Mutating a nanobody against a Mycoplasma DUF285 protein

The target is a DUF285 domain-containing protein from the Mycoplasma mycoides group, possibly just one domain of it: MSKVKSLYNTFAGAVSFNRNISNWVTSNVENMQGTFSRAKSFSQNLSKWDVKKVIITKDFNKEVQNTFGNENLPKFNISITYSK

The starting nanobody, numbered sequentially like the target: QVQLVESGGGLVQPGGSLRLSCAASGFTISSNLVNWYRQVPGQGLEWVTSIFTDSETYYADSVKGRFTVSRDNPKSTVSLQMNSLKPEDTGVYYCMAFNPGSLEPTHWGQGTQVTVSS

The predicted pose of the binder on its target:
Amino acid sequence: MSKVKSLYNTFAGAVSFNRNISNWVTSNVENMQGTFSRAKSFSQNLSKWDVKKVIITKDFNKEVQNTFGNENLPKFNISITYSK
Amino acid sequence: QVQLVESGGGLVQPGGSLRLSCAASGFTISSNLVNWYRQVPGQGLEWVTSIFTDSETYYADSVKGRFTVSRDNPKSTVSLQMNSLKPEDTGVYYCMAFNPGSLEPTHWGQGTQVTVSS
Repeated sequence: MSKVKSLYNTFAGAVSFNRNISNWVTSNVENMQGTFSRAKSFSQNLSKWDVKKVIITKDFNKEVQNTFGNENLPKFNISITYSK
Repeated sequence: QVQLVESGGGLVQPGGSLRLSCAASGFTISSNLVNWYRQVPGQGLEWVTSIFTDSETYYADSVKGRFTVSRDNPKSTVSLQMNSLKPEDTGVYYCMAFNPGSLEPTHWGQGTQVTVSS
């Protein structure tokens, strides 16, 4: 099995999830599409996540930008994009 | 050998129940976060539930109140009790385990088919 390369939809729709996961090892992750889409309670600080290999950010925090955004986001090198 | 193996899938009528098992061998499940995912062919994986090392649990909206995840560390298993099953719960269910505080490899099972159909 490979190291974690994808957090695709890992907590999408997890409306009560707000556990501190800032210490996760993310250095090999390439895909963060939808990881916290509609995760309505999530507000932890992920700005120290290693996101150097991330190439997909679509919908990372879709529908929760007002509760999980700004200084708490991983410091992505590419913009987060959103589907309609 | 290090393995994570799902079992317990099958065919069930709407409203029925199934209990899935995720069994670890060759490593300590108690140090691992365990996630359940499901996949309809041609679609991406959908997160279903997580159970953390302290047994705290989280659920997708679509399964909350119907599914219960639990761990049995002495038996090196995590179980997913699925009640009030609906046709939209049909898919291949995968368990995944990893230690989020380390660089150790992620463990994936090969999946078990759940079919909810009259």

Every structure and binding effect here is a prediction, not a measurement.

The first mutant is G101F+T106D, in CDR3. Gly101 grazes target Val25, and Thr106 brushes the target's first four residues. The way I see it, this is a large gain for predicted binding, and it becomes the reference. Phe101 rests against target Asn23 and Trp24, while Asp106 meets target Lys5 and hydrogen-bonds to the Ser6 backbone. Added nonpolar surface and an acid near a lysine could both help.

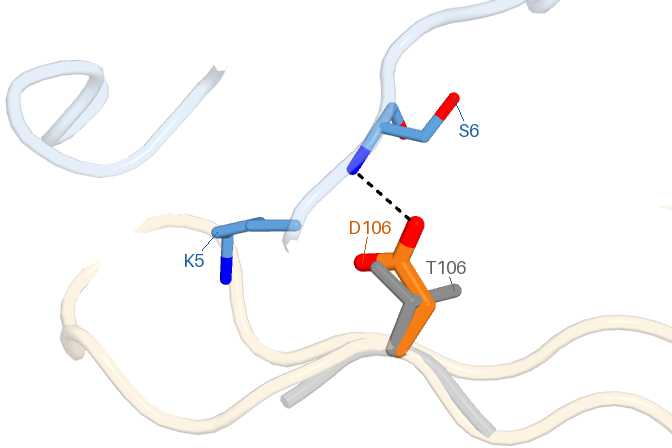
T106D by target Lys5 and Ser6, old binder overlaid on the new pose, with the old side chain gray, the new orange and target residues blue. Only one of the repeated predictions is pictured each time, with dashes for its possible hydrogen bonds; some don't hold up in repeat predictions, and the text doesn't count them.

F52L+F101L replaces two rings: CDR2's Phe52, against target Phe11, Phe17, Arg19 and Trp24, and Phe101, against target Asn23 and Trp24. The effect on predicted binding, judged against the reference, is a large reduction. Leu101 keeps its partners, but Leu52 retains only Arg19, suggesting that leucine cannot span the aromatic cluster.

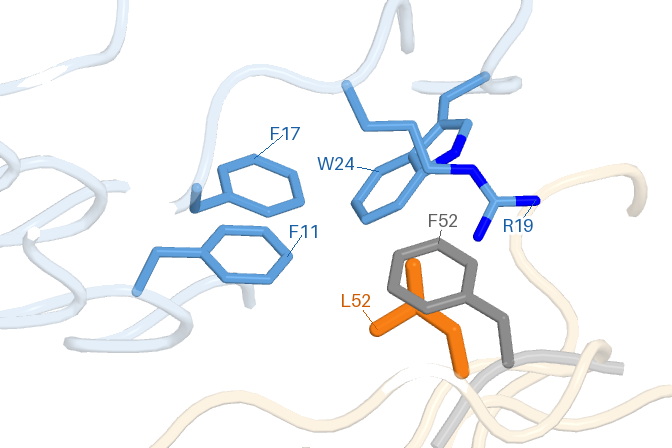
F52L with target Phe11, Phe17, Arg19 and Trp24.

D54E lengthens a CDR2 acid that forms a salt bridge with target Arg19. It goes down as unfavorable for predicted binding. The bridge survives, but binder Tyr58 loses Arg19, and contacts farther away lapse too. The extra carbon may nudge the binder out of register.

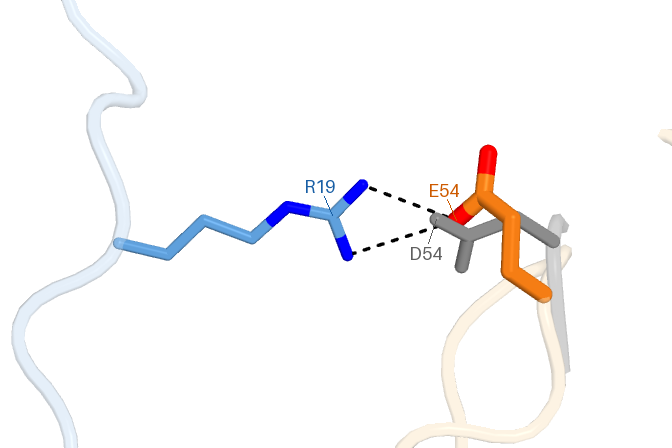
D54E with target Arg19.

F98E puts an acid in place of a CDR3 ring lying against target Trp24. I read it as a large loss for predicted binding. The nanobody docks differently, with Glu98 only skimming target Lys40 and Asn66. Burying a charge beside the tryptophan is probably too costly.

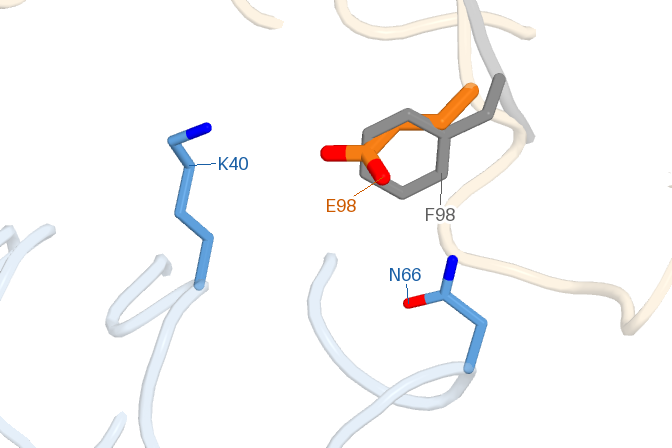
F98E with target Lys40 and Asn66, old binder overlaid on the new pose.

I29L+T57A changes a CDR1 and a CDR2 residue, neither in steady contact with the target. Against the reference, the predicted effect is an improvement, so both mutations carry forward. The new residues make no steady contact either, though framework Tyr37 gains a hydrogen bond to target Thr10. Any benefit is presumably indirect.

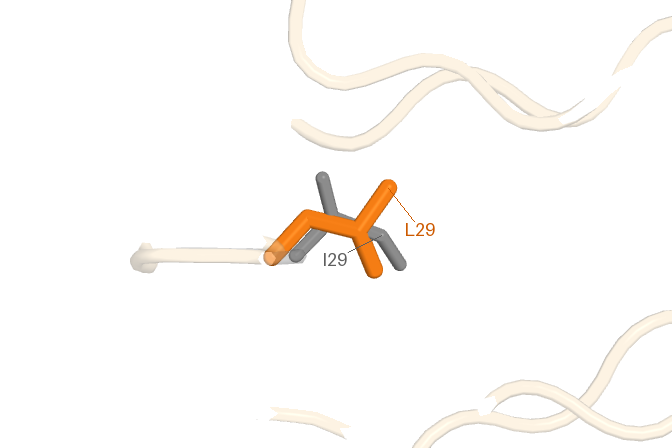
I29L, with no target residue close enough to draw.

D54N+Y58S alters the acid paired with target Arg19 and a tyrosine lying on target Phe17 and Arg19. It registers as strongly unfavorable for predicted binding. No reliable pose emerges, perhaps because the arginine loses a countercharge and a neighboring ring at once.

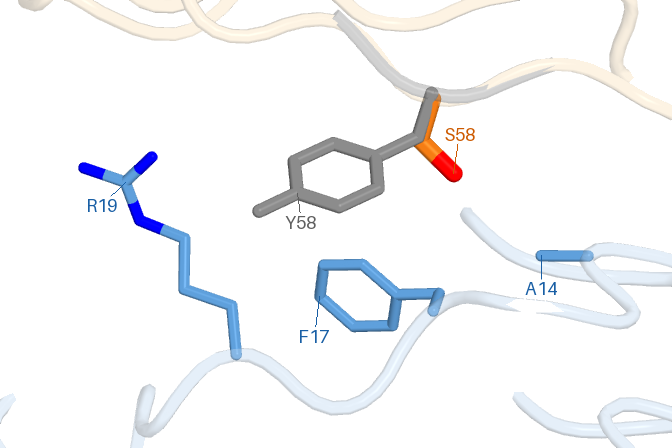
Y58S overlaid on the reference pose, with target Ala14, Phe17 and Arg19.

D54E+E56Y changes both acids that bridge to target Arg19. As I see it, predicted binding takes a large loss. The nanobody cannot be placed with confidence. D54E already hurts alone, and removing the charge at 56 plausibly compounds that.

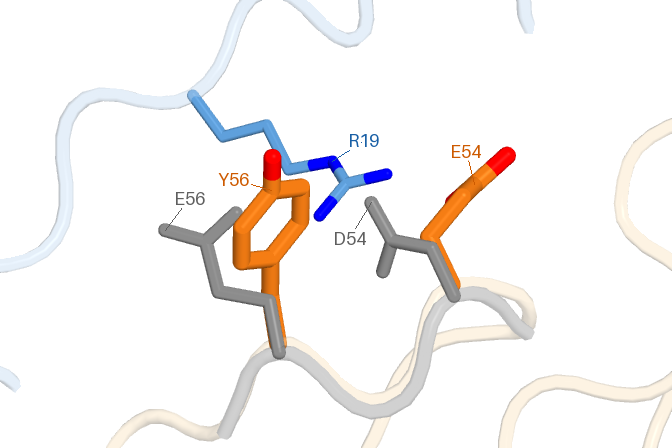
D54E+E56Y overlaid on the reference pose, with target Arg19.

In F101M+L103Q, the outgoing Phe101 covers target Asn23 and Trp24, while Leu103 touches target Val25 and Asn28, with a backbone hydrogen bond to the latter. The predicted effect, relative to the reference, is a reduction in binding. Met101 loses Trp24, and Gln103 loses Val25 while hydrogen-bonding to target Ser27. That bond apparently does not repay the lost nonpolar contact.

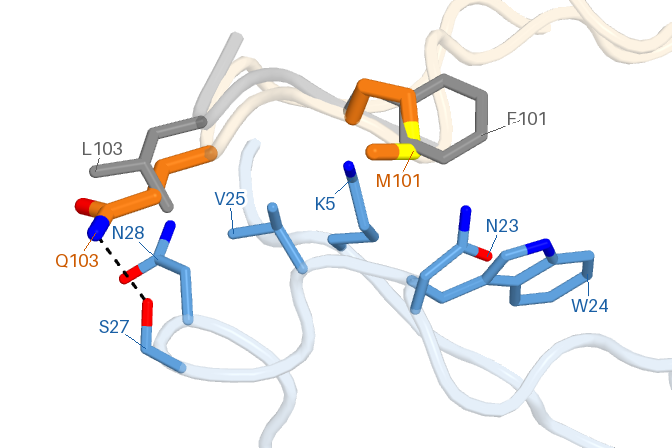
F101M+L103Q with target Lys5, Asn23, Trp24, Val25, Ser27 and Asn28.

F52V+L103F shrinks the residue on the target's aromatic cluster and enlarges the one on target Val25 and Asn28. Its predicted effect on binding counts as strongly unfavorable. With no dependable pose, I can only suspect a cavity at 52, crowding at 103, or both.

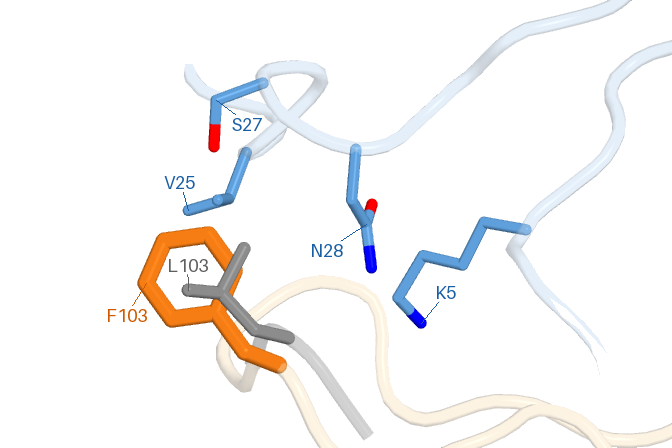
L103F overlaid on the reference pose, with target Lys5, Val25, Ser27 and Asn28.

L33S+F98I replaces CDR1's Leu33 and CDR3's Phe98, both in contact with target Trp24. To my eye, this is a large loss for predicted binding. The complex has no convincing arrangement. Serine offers the tryptophan little surface, and isoleucine's early branch may fit poorly, but their effects cannot be separated.

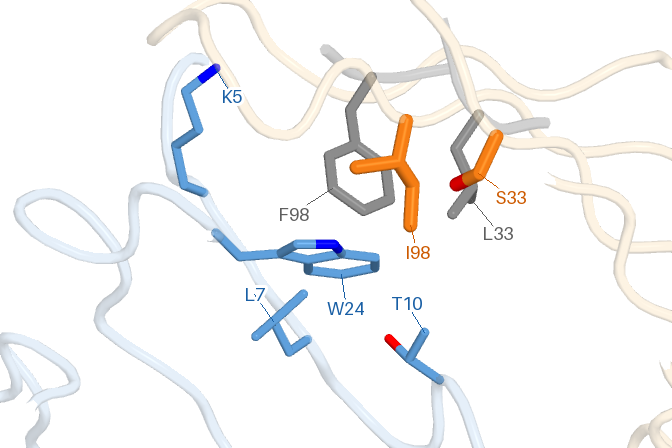
L33S+F98I with target Lys5, Leu7, Thr10 and Trp24.

P105T+D106S changes Pro105, which sits on target Lys3, and Asp106, which engages target Lys5 and Ser6. Compared with the reference, predicted binding falls sharply. Thr105 just grazes Lys5, and Ser106 has no steady partner. Losing proline's rigidity along with the charge may loosen this end of CDR3.

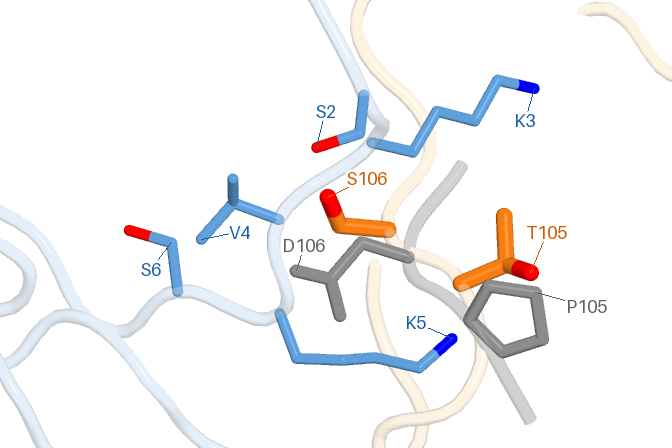
P105T+D106S with target Ser2, Lys3, Val4, Lys5 and Ser6.

F52M+E104D swaps the ring on the target's aromatic cluster and shortens Glu104, which has a backbone hydrogen bond to target Lys5. It goes down as strongly unfavorable for predicted binding. Asp104 keeps that bond, whereas Met52 holds target Phe17 and Arg19 but loses Phe11 and Trp24. The missing ring again looks the likelier cause.

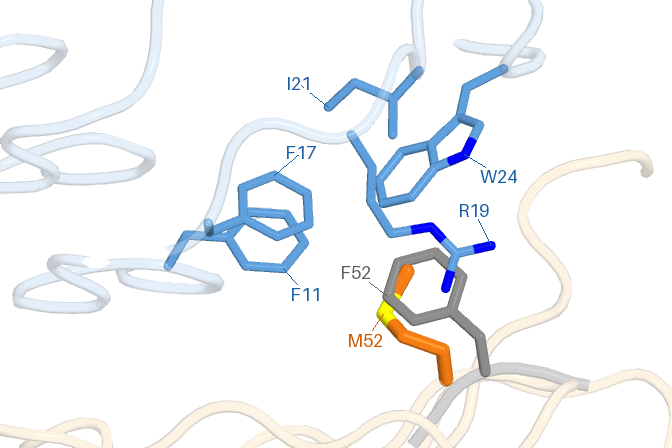
F52M with target Phe11, Phe17, Arg19, Ile21 and Trp24.

S50F+P100I replaces Ser50, marginally touching target Thr10 and Phe11, and Pro100, which lies on target Trp24 and bonds backbone to backbone with Val25. The way I see it, this is a large predicted loss. No pose is trustworthy. Position 50 may lack room for a ring, and proline may be needed to shape the loop.

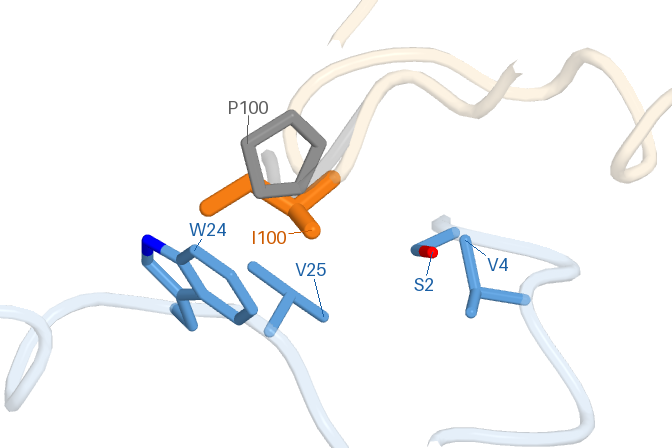
P100I with target Ser2, Val4, Trp24 and Val25.

S102R enlarges a serine in light contact with target Lys5 and Val25. Judged against the reference, the effect is a reduction in predicted binding. Arg102 only brushes Val25, and binder Leu103 and Glu104 lose their backbone hydrogen bonds to target Asn28 and Lys5. A bulky positive group near the lysine may displace the loop.

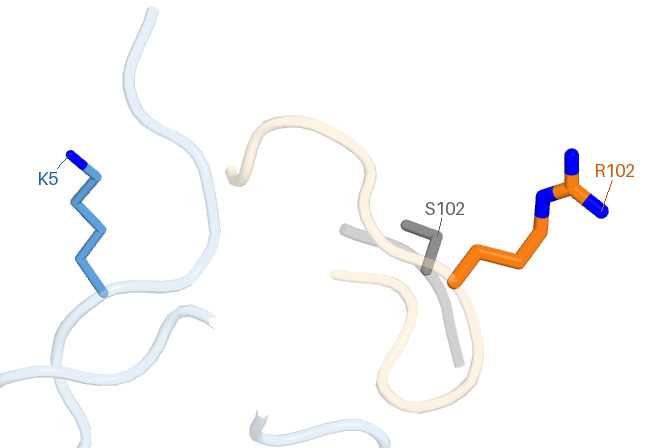
S102R with target Lys5.

Y59E+E104W changes Tyr59, which skims target Gly13 and Ala14, and Glu104, with its backbone bond to target Lys5. The pair registers as strongly unfavorable for predicted binding. Neither replacement holds a steady contact, and binder Asn99 and Leu103 lose backbone hydrogen bonds too, hinting at a distorted CDR3.

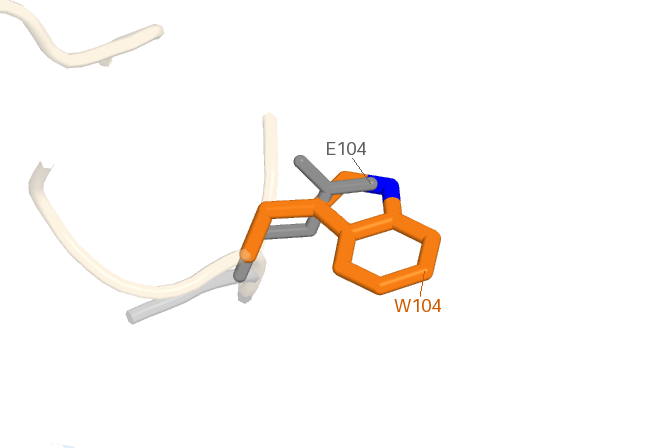
E104W, with no target residue close enough to draw.

S50R+L103N swaps the serine near target Thr10 and Phe11 and the leucine on target Val25 and Asn28. I read it as a large loss for predicted binding. The binder finds no reliable placement. Arginine may crowd position 50, while asparagine gives up nonpolar surface.

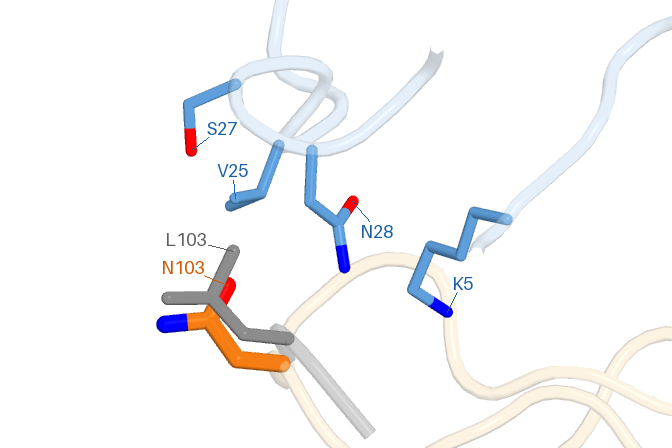
L103N overlaid on the reference pose, with target Lys5, Val25, Ser27 and Asn28.

F101L+L103M exchanges hydrophobic residues at the positions facing target Asn23 and Trp24, and Val25 and Asn28, respectively. The predicted effect against the reference is a large reduction. Leu101 misses Trp24 this time, and Met103 makes only glancing contacts. Shape seems to matter here as well as hydrophobicity.

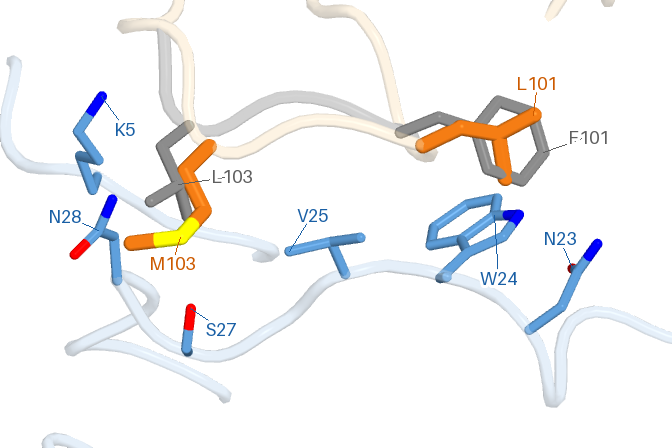
F101L+L103M with target Lys5, Asn23, Trp24, Val25, Ser27 and Asn28.

L29I+D106T restores two starting residues, replacing Leu29, which has no steady contact, and Asp106, which holds target Lys5 and Ser6. It counts as strongly unfavorable for predicted binding. No confident pose remains. This fits a role for Asp106, but contacts alone don't explain it, since the starting design docks with both restored residues.

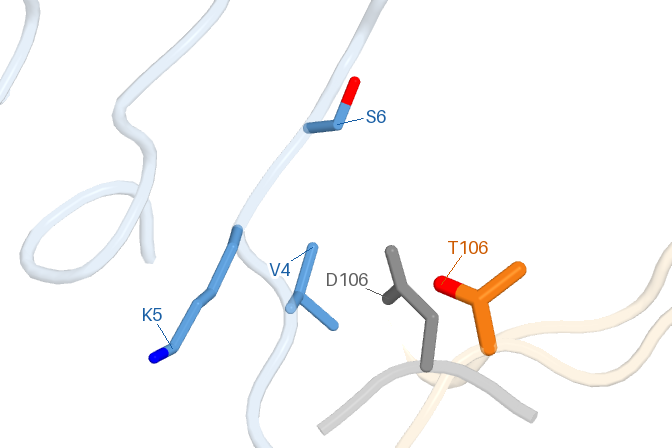
D106T with target Val4, Lys5 and Ser6.

F98L trades the ring against target Trp24 for a leucine. As I see it, this is a gain for predicted binding, and it becomes the reference. Leu98 keeps Trp24 and adds target Lys5. Binder Asn35 and Tyr37 gain hydrogen bonds to the target's Thr10 backbone, and Tyr59 bonds to target Ser16, though framework Leu45 loses contacts. A smaller, still nonpolar side chain may let the surfaces settle together.

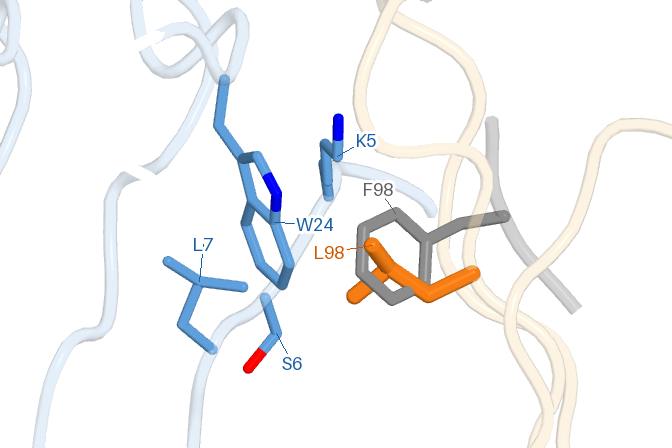
F98L with target Lys5, Ser6, Leu7 and Trp24.

The best design overall is I29L+T57A+F98L+G101F+T106D, predicted to bind far better than the start, with a confidently modelled interface: QVQLVESGGGLVQPGGSLRLSCAASGFTLSSNLVNWYRQVPGQGLEWVTSIFTDSEAYYADSVKGRFTVSRDNPKSTVSLQMNSLKPEDTGVYYCMALNPFSLEPDHWGQGTQVTVSS

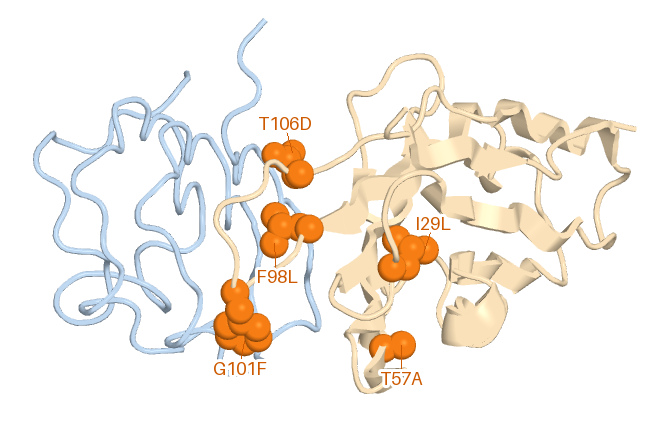
The final complex, target pale blue and binder pale orange, with side chains that differ from the start as orange spheres.

The predictions favor nonpolar cover for target Trp24, supplied by binder Leu33, Phe52, Leu98, Pro100 and Phe101. Leucine beats phenylalanine at 98, while every mutant lacking the ring at 52 or 101 falls behind, though always with a second mutation. Target Arg19 appears to want two acids, Asp54 and Glu56, with Tyr58 alongside. Farther along CDR3, the favored residues are a small Ser102, Leu103 against target Asn28, and Pro105 and Asp106 along target Lys3 to Ser6.

The predictions argue against an acid at 98, a longer acid at 54 and arginine at 102. Paired mutations also suggest, less firmly, avoiding bulk at 50 or 104 and polar replacements at 33 or 103.